# Nanobody substitutions against a Thermoprotei nucleotidyltransferase

The target was the polymerase beta nucleotidyltransferase domain-containing protein from Thermoprotei.

Target sequence: MASARWCPLSEVETFRRLVKERLGSRVLVLTLFGSRAEGRSTAASDVDVAVLPAGGGVEERLALACDVAELASRAFGVPEDRVDIVFLDDESLPIELLFKAVAKGVLIYCRDAELYRDLRLRVTSEYLDFRVFKEKLGLTQAYLRALRRDLVGEGRGAAKGH

Starting nanobody, numbered sequentially along the chain: QVQLVESGGGLVQAGGSLRLSCGASGTSSIPRFMGWYRQASGKQRELVASILYNGMKLYADSVKGRFTISRDNAKNTVYLQMNSLKPEDTAVYYCKARGGSVDDREDYWGQGTQVTVSS

Folding the sequences together gives this model.
């Protein structure tokens, strides 16, 4: 009579169920990211959640953030102030964070699997372009630091008439 | 049971600053968010700024860069620093707190404080 024990859902599966049941009409994509998505979490770890809303303005984002924080708190057994939420359509979101949230994150909910797949491809492509840009900028900055050292160095660039 | 008391409103010239305060009392739990709404004469009430229990802040586009919300959890008080005020910021400003759960929400409103910005 093994069915007399319900099999407890993992915290992630509990979160998936709660999000689907309570937020399904309001969200296009929701992912878990950070240490909990990467298998490095402790009981003290924050819960990092990324959300692509289905629509609405600032009021809906506020309502969504509150509701997501509550559901994550229930699922992971953490206080709501340990739940961090980012919105995937926030234009000020750094590409590294967007990549971490979408490509490295654990999918909790998506309304359309193709939408999520396309989002991951786009974010990954943009991240790789950024990595190349960042490497090139770092090389330029290193060159400029070396140039400044050479030009400001004692006695070289400021010839004294010797 | 939650009581919200606003203060800091008044008359100010355009370009000036005001700091609104909203203290919450009588709460048995920390509200999920606290924030500010405003209602200009003849208009619908609109969100200005809010801060969630987790520290996340949300602003209306019309006030971004000019207004700053902050929260003192020890005093259970939320503040709105309003800089570079414009005549269109003239309104009654209401403090709001949300408690309860997604299943049974409890919204509390203050009485409002008048902010008037003259040109």
């Amino acid at each position: 009579m093994a069915s007399a024990r319900w099999c407890p859902l993992s915290e992630v599966e509990t979160f998936r169920r709660l999000v689907k049941e309570r937020l399904g009409s309001r969200v296009l994509v929701l992912t878990l990211f950070g240490s909990r998505a990467e298998g490095r979490s402790t009981a003290a770890s924050d819960v990092d959640v990324a959300v692509l809303p289905a629509g609405g303005g600032v009021e809906e984002r506020l309502a969504l953030a509150c509701d997501v924080a509550e559901l994550a708190s229930r699922a992971f057994g953490v206080p709501e102030d340990r739940v961090d939420i980012v919105f995937l359509d926030d234009e000020s979101l750094p590409i590294e964070l967007l990549f971490k949230a979408v490509a490295k994150g654990v999918l909790i909910y998506c309304r359309d699997a193709e939408l999520y797949r396309d989002l991951r491809l786009r974010v990954t492509s943009e991240y790789l372009d950024f990595r190349v840009f960042k490497e090139k900028l770092g090389l330029t900055q290193a060159y400029l630091r070396a140039l400044r050292r050479d030009l400001v160095g004692e006695g070289r660039g400021a010839a004294k008439g010797h | 049971q939650v009581q919200l008391v606003e203060s800091g409103g008044g008359l100010v010239q355009a370009g000036g600053s005001l700091r609104l305060s909203c203290g919450a009392s009588g709460t048995s739990s920390i509200p999920r968010f606290m924030g500010w709404y405003r209602q200009a004469s003849g208009k619908q009430r609109e969100l200005v700024a809010s801060i969630l229990y987790n520290g996340m802040k949300l602003y209306a586009d019309s006030v971004k860069g000019r207004f700053t919300i902050s929260r003192d959890n020890a005093k259970n008080t939320v503040y709105l620093q309003m800089n570079s005020l414009k005549p269109e910021d003239t309104a009654v400003y209401y403090c709001k707190a949300r408690g309860g759960s997604v299943d049974d929400r409890e919204d509390y409103w203050g009485q409002g404080t008048q902010v008037t910005v003259s040109s």

All structures and binding changes were computed by a model, not measured.

## F33W/N54L/L58D

The nanobody's Phe33 (CDR1) and Leu58 (CDR2) lay against target Leu62, while its Asn54 (CDR2) hydrogen-bonded to the target's Val83 backbone. The modelled interaction became far weaker, with no reliable pose. Leucine cannot make that side-chain bond, and aspartate probably suited the hydrophobic surface poorly.

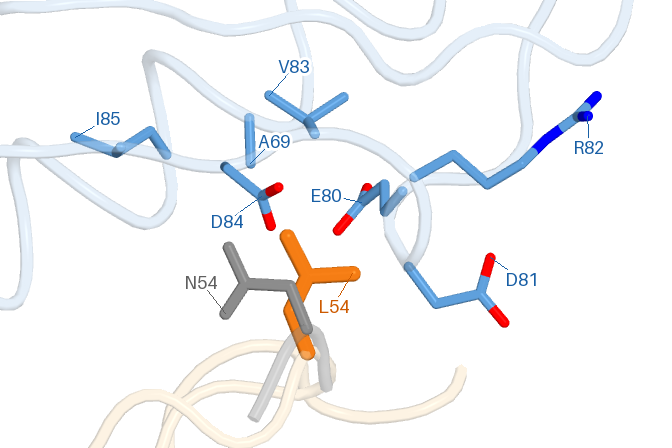
N54L near target Glu80, Asp81 and Val83, with the old side chain gray, the new one orange and target residues blue. Throughout, dashed lines are the polar contacts of just the one model drawn; a bond that most other predictions lack is treated as absent in the text.

## R32A/L52A/V102A

Arg32 (CDR1) paired with target Glu70 and Glu80, Leu52 (CDR2) covered target Leu62, Ala65 and Cys66, and Val102 (CDR3) met target Asp67 and Glu70. This candidate was far inferior by the score and could not be placed confidently. Trimming all three probably removed too much contact.

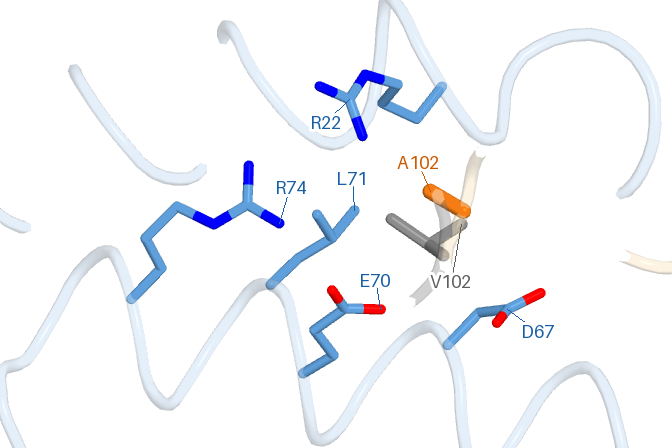
V102A beside target Asp67, Glu70 and Leu71.

## R32G/L52F/Y59R

Arg32 and Leu52 were replaced again, along with Tyr59 (CDR2), which grazed target Val58. Predicted binding was essentially unchanged, and the starting design remained the current lead. Phe52 retained target Ala65 and Cys66, whereas Gly32 and Arg59 made no lasting contact. New hydrogen bonds to the target backbone may have offset the losses.

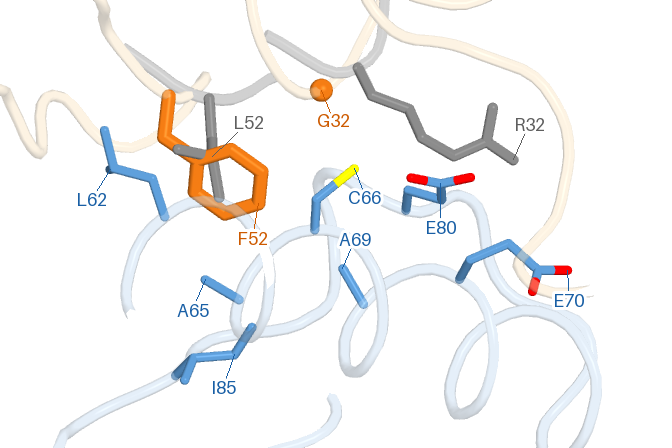
L52F and R32G near target Ala65, Cys66, Glu70 and Glu80.

## R32K/Y53R/L58F

Besides the salt-bridging Arg32, this candidate changed Tyr53 (CDR2), which rested on target Glu80 and Asp81, and Leu58, which touched target Arg61 and Leu62. The modelled interaction grew stronger, making this the current lead. Lys32 paired with target Asp67, Arg53 bridged target Glu70 and Glu80, and Phe58 covered target Leu62. Extra positive charge plausibly suited the acidic patch, though no substitution was isolated.

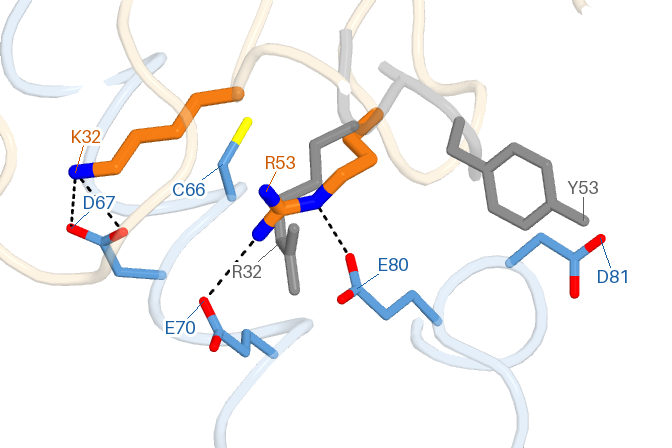
Y53R and R32K among target Asp67, Glu70 and Glu80.

## N54V/K96R/V102I

In the current lead, Asn54 bonded to target Val83, Lys96 (CDR3) paired with target Glu59, and Val102 touched target Asp67 and Glu70. The model judged this candidate far less likely to bind and found no dependable pose. Losing the Asn54 amide was a plausible cause, as the other changes were conservative.

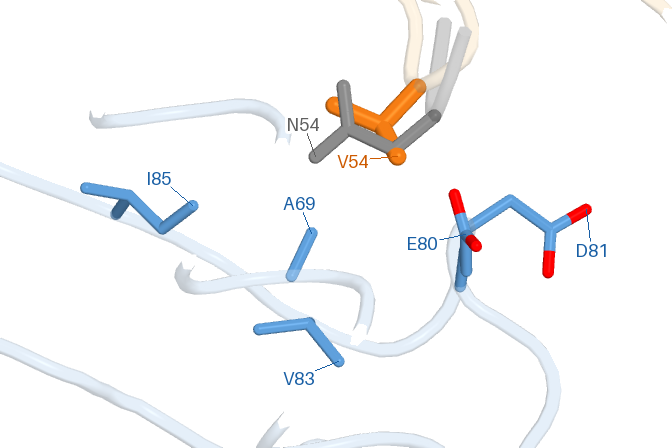
N54V near target Ala69, Glu80 and Val83.

## L52G/R53W/F58M

Leu52 contacted target Ala65 and Cys66, Arg53 the target glutamates, and Phe58 target Leu62. The modelled interaction weakened. In a shifted pose, Gly52 lost contact, Trp53 lay on target Ala69, Glu80 and Asp81, and Met58 spread from target Val58 to Phe87. Lys32 took over the glutamates, but apparently could not compensate.

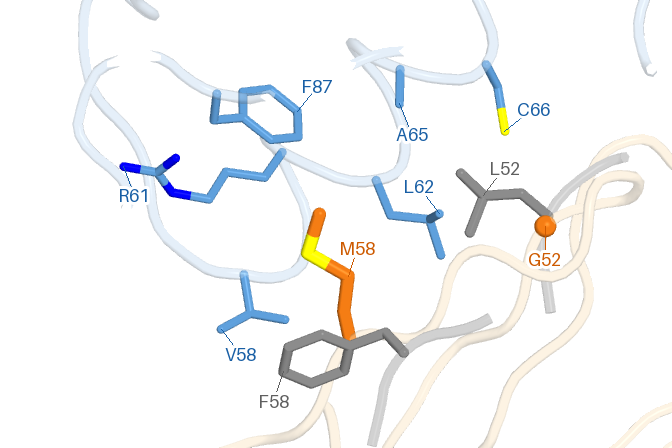
F58M and L52G near target Val58, Leu62, Ala65 and Phe87.

## N54H/K96H/D103Q

Asn54 held the target backbone, Lys96 paired with target Glu59, and Asp103 (CDR3) paired with target Arg22 and Arg26. By the score, the result was far inferior, and its pose was uncertain. Removing charges while altering the backbone-bonding residue probably cost too much polar contact.

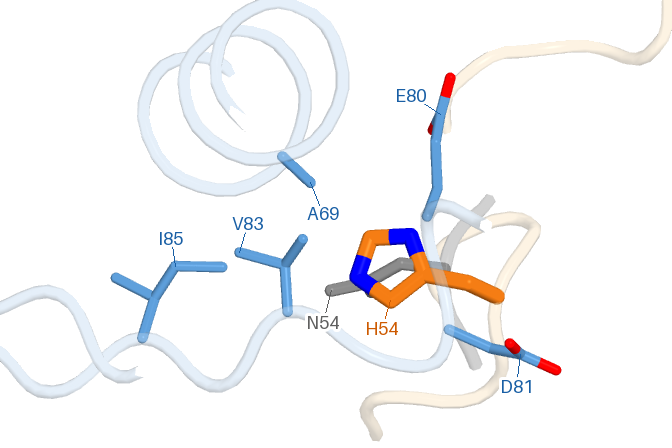
N54H, laid onto the earlier design's pose, near target Glu80 and Val83.

## R53K/K96G/R98P

Arg53 bridged target Glu70 and Glu80, while Lys96 and Arg98 (CDR3) both paired with target Glu59. The modelled interaction was much weaker, and no convincing pose emerged. Glycine and proline removed charge and may have distorted CDR3.

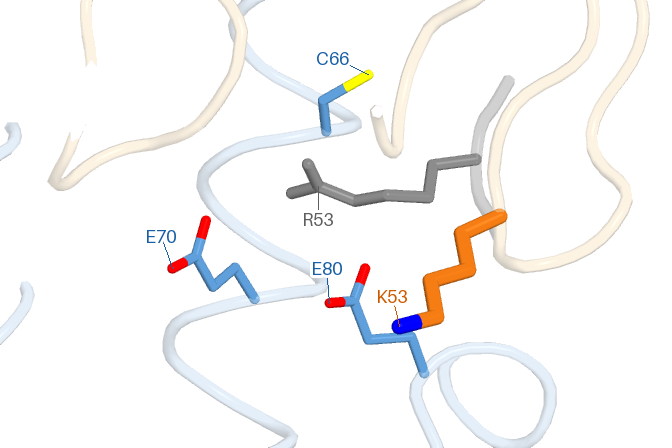
R53K beside target Cys66, Glu70 and Glu80.

## F33L/M56I/K96R

Phe33 covered target Leu62, Ala63 and Cys66, Met56 (CDR2) touched target Ile85, and Lys96 paired with target Glu59. The model rated this candidate less likely to bind. Without a trustworthy pose the cause was unclear, although leucine may have covered the helix less well than a ring.

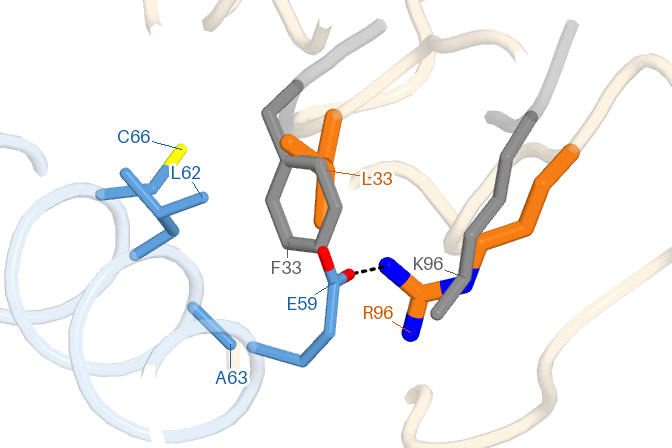
F33L and K96R near target Glu59, Leu62 and Cys66.

## F33Y/S101T/V102L

Phe33 sat on the target helix around Leu62, Ser101 (CDR3) brushed target Asp67, and Val102 met target Asp67 and Glu70. Superior by the score, this candidate became the current lead. Tyr33 kept target Leu62 and Cys66 and hydrogen-bonded to target Glu59, Leu102 reached target Arg22, and Thr101 made no stable contact. The added hydroxyl and longer aliphatic chain may both have helped.

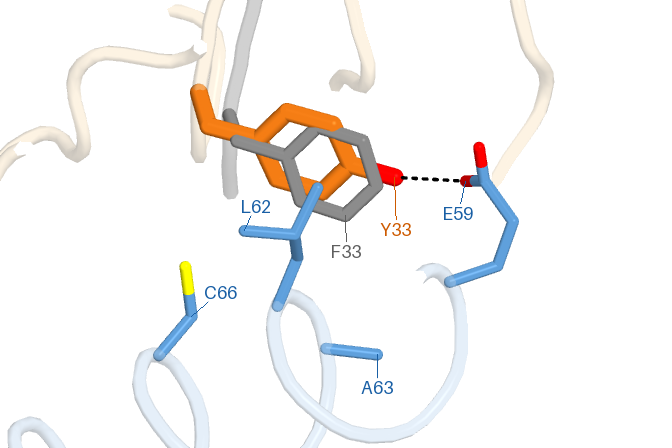
F33Y beside target Glu59, Leu62 and Cys66.

## Y33L/L52Q/F58L

Tyr33, Leu52 and Phe58 together covered target Leu62, Ala65 and Cys66, with Phe58 also reaching target Phe87. The modelled interaction weakened sharply, leaving no reliable pose. Losing both rings and introducing a polar group probably undermined this hydrophobic cluster.

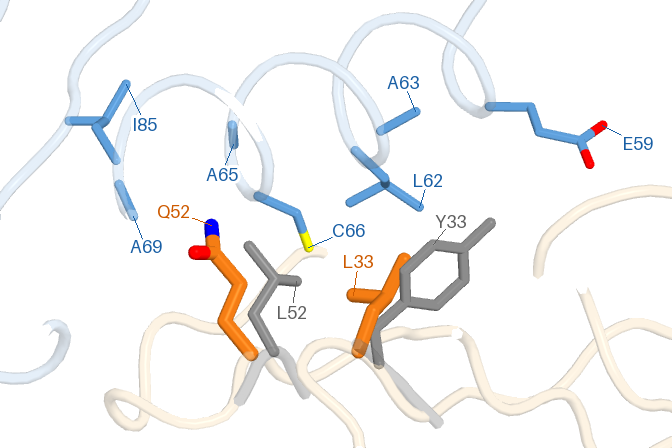
Y33L and L52Q near target Glu59, Leu62, Ala65 and Cys66.

## L52Y/N54K/D103Y

Leu52 lay on target Ala65 and Cys66, Asn54 bonded to target Val83, and Asp103 paired with target Arg22. Binding was far less likely, by the model, and the pose was unresolved. Since Phe52 had been tolerated earlier, the polar substitutions at 54 and 103 seemed likelier causes than bulk at 52.

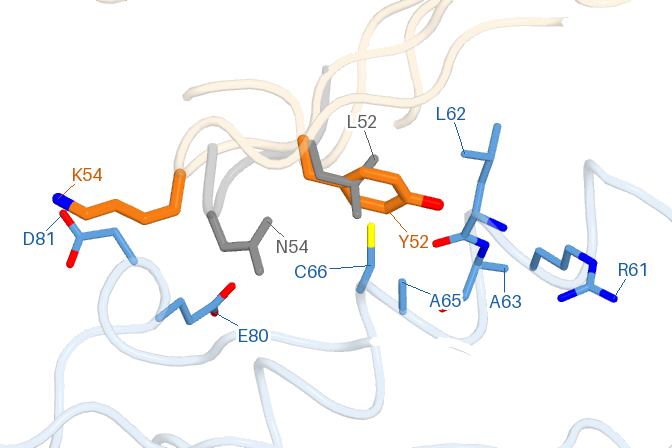
N54K and L52Y, laid onto the earlier design's pose, near target Ala65, Cys66 and Glu80.

## S50T/L52F/F58I

Ser50 (CDR2) touched target Leu62, alongside Leu52 and Phe58 on the same helix. This candidate scored as far inferior and lacked a confident pose. Phe52 had previously accompanied no net change, so branching at 50 or losing the ring at 58 may have mattered more.

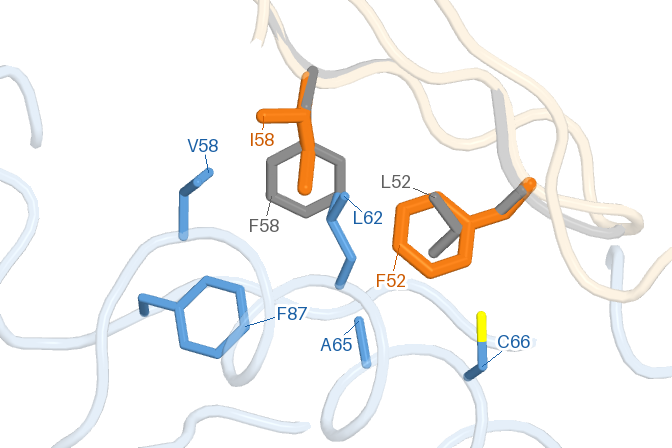
F58I and L52F, laid onto the earlier design's pose, near target Leu62, Ala65 and Phe87.

## Y33K/F58S/L102F

Tyr33 and Phe58 shared target Leu62, while Leu102 contacted target Arg22 and Asp67. A far weaker modelled interaction followed, with no dependable placement. Polar replacements for both rings probably left the hydrophobic patch poorly covered, obscuring any effect of Phe102.

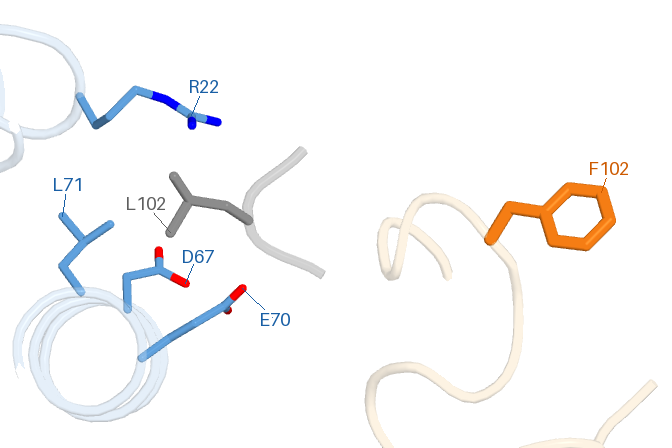
L102F, laid onto the earlier design's pose, near target Arg22, Asp67 and Leu71.

## S50V/N54W/L102E

Ser50 met target Leu62, Asn54 bonded to target Val83, and Leu102 touched target Arg22 and Asp67. The model found this candidate much less likely to bind. Val50 kept its contact, but Trp54 rested on target Ala69, Glu80 and Asp81 without the backbone bond. Glu102 approached target Glu70, suggesting repulsion, and the Lys96 and Asp103 salt bridges disappeared.

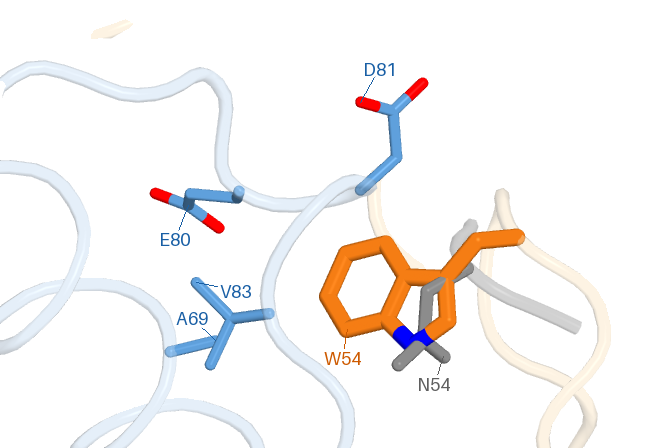
N54W near target Glu80, Asp81 and Val83, with the old binder laid onto the new pose.

## I30T/R98V/L102I

Ile30 (CDR1) had no persistent contact, Arg98 now only skimmed target Ala63, and Leu102 lay against target Arg22 and Asp67. The modelled interaction became far stronger, and this candidate replaced the current lead. Ile102 added target Glu70 and Leu71, with a backbone hydrogen bond to Glu70, while Thr30 and Val98 made no steady contact. Lys32 gained target Glu80, although Lys96 lost target Glu59. Isoleucine's fit may have helped, but it also appeared in the much weaker N54V/K96R/V102I and could not be credited alone.

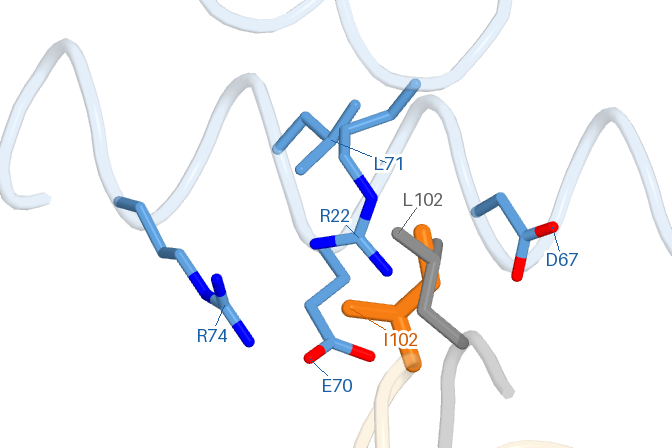
L102I among target Arg22, Asp67, Glu70 and Leu71.

## Final design and target preferences

The best design carried I30T/R32K/F33Y/Y53R/L58F/R98V/S101T/V102I. It was far superior to the start by the score, with a confidently predicted interface.

Final sequence: QVQLVESGGGLVQAGGSLRLSCGASGTSSTPKYMGWYRQASGKQRELVASILRNGMKFYADSVKGRFTISRDNAKNTVYLQMNSLKPEDTAVYYCKAVGGTIDDREDYWGQGTQVTVSS

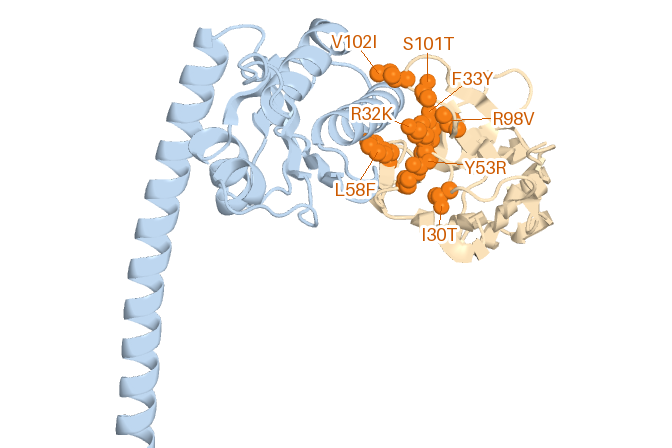
The final complex, with the target pale blue, the binder pale orange and side chains differing from the start as orange spheres.

The predictions favored covering the target's Leu62, Ala65, Cys66 and Phe87 with aromatic binder residues at 33 and 58, supported by Leu47, Leu52 and Met56. Binder Lys32, Arg53 and Arg105 complemented the target's acidic Asp67, Glu70 and Glu80. A branched aliphatic residue at binder position 102 suited the surface around target Leu71, while binder Asp103 paired with target Arg22 and framework Tyr37 hydrogen-bonded to target Glu59.

The predictions also favored keeping binder Asn54 for its bond to the target's Val83 backbone, since every candidate replacing it scored far lower. Candidates replacing binder Lys96 also declined, although its salt bridge was absent from the final design. Because substitutions always came in groups, these preferences remained inferences, as did the features to avoid: acidic residues at binder positions 58 or 102, very small ones at 52, and loss of the rings at 33 and 58.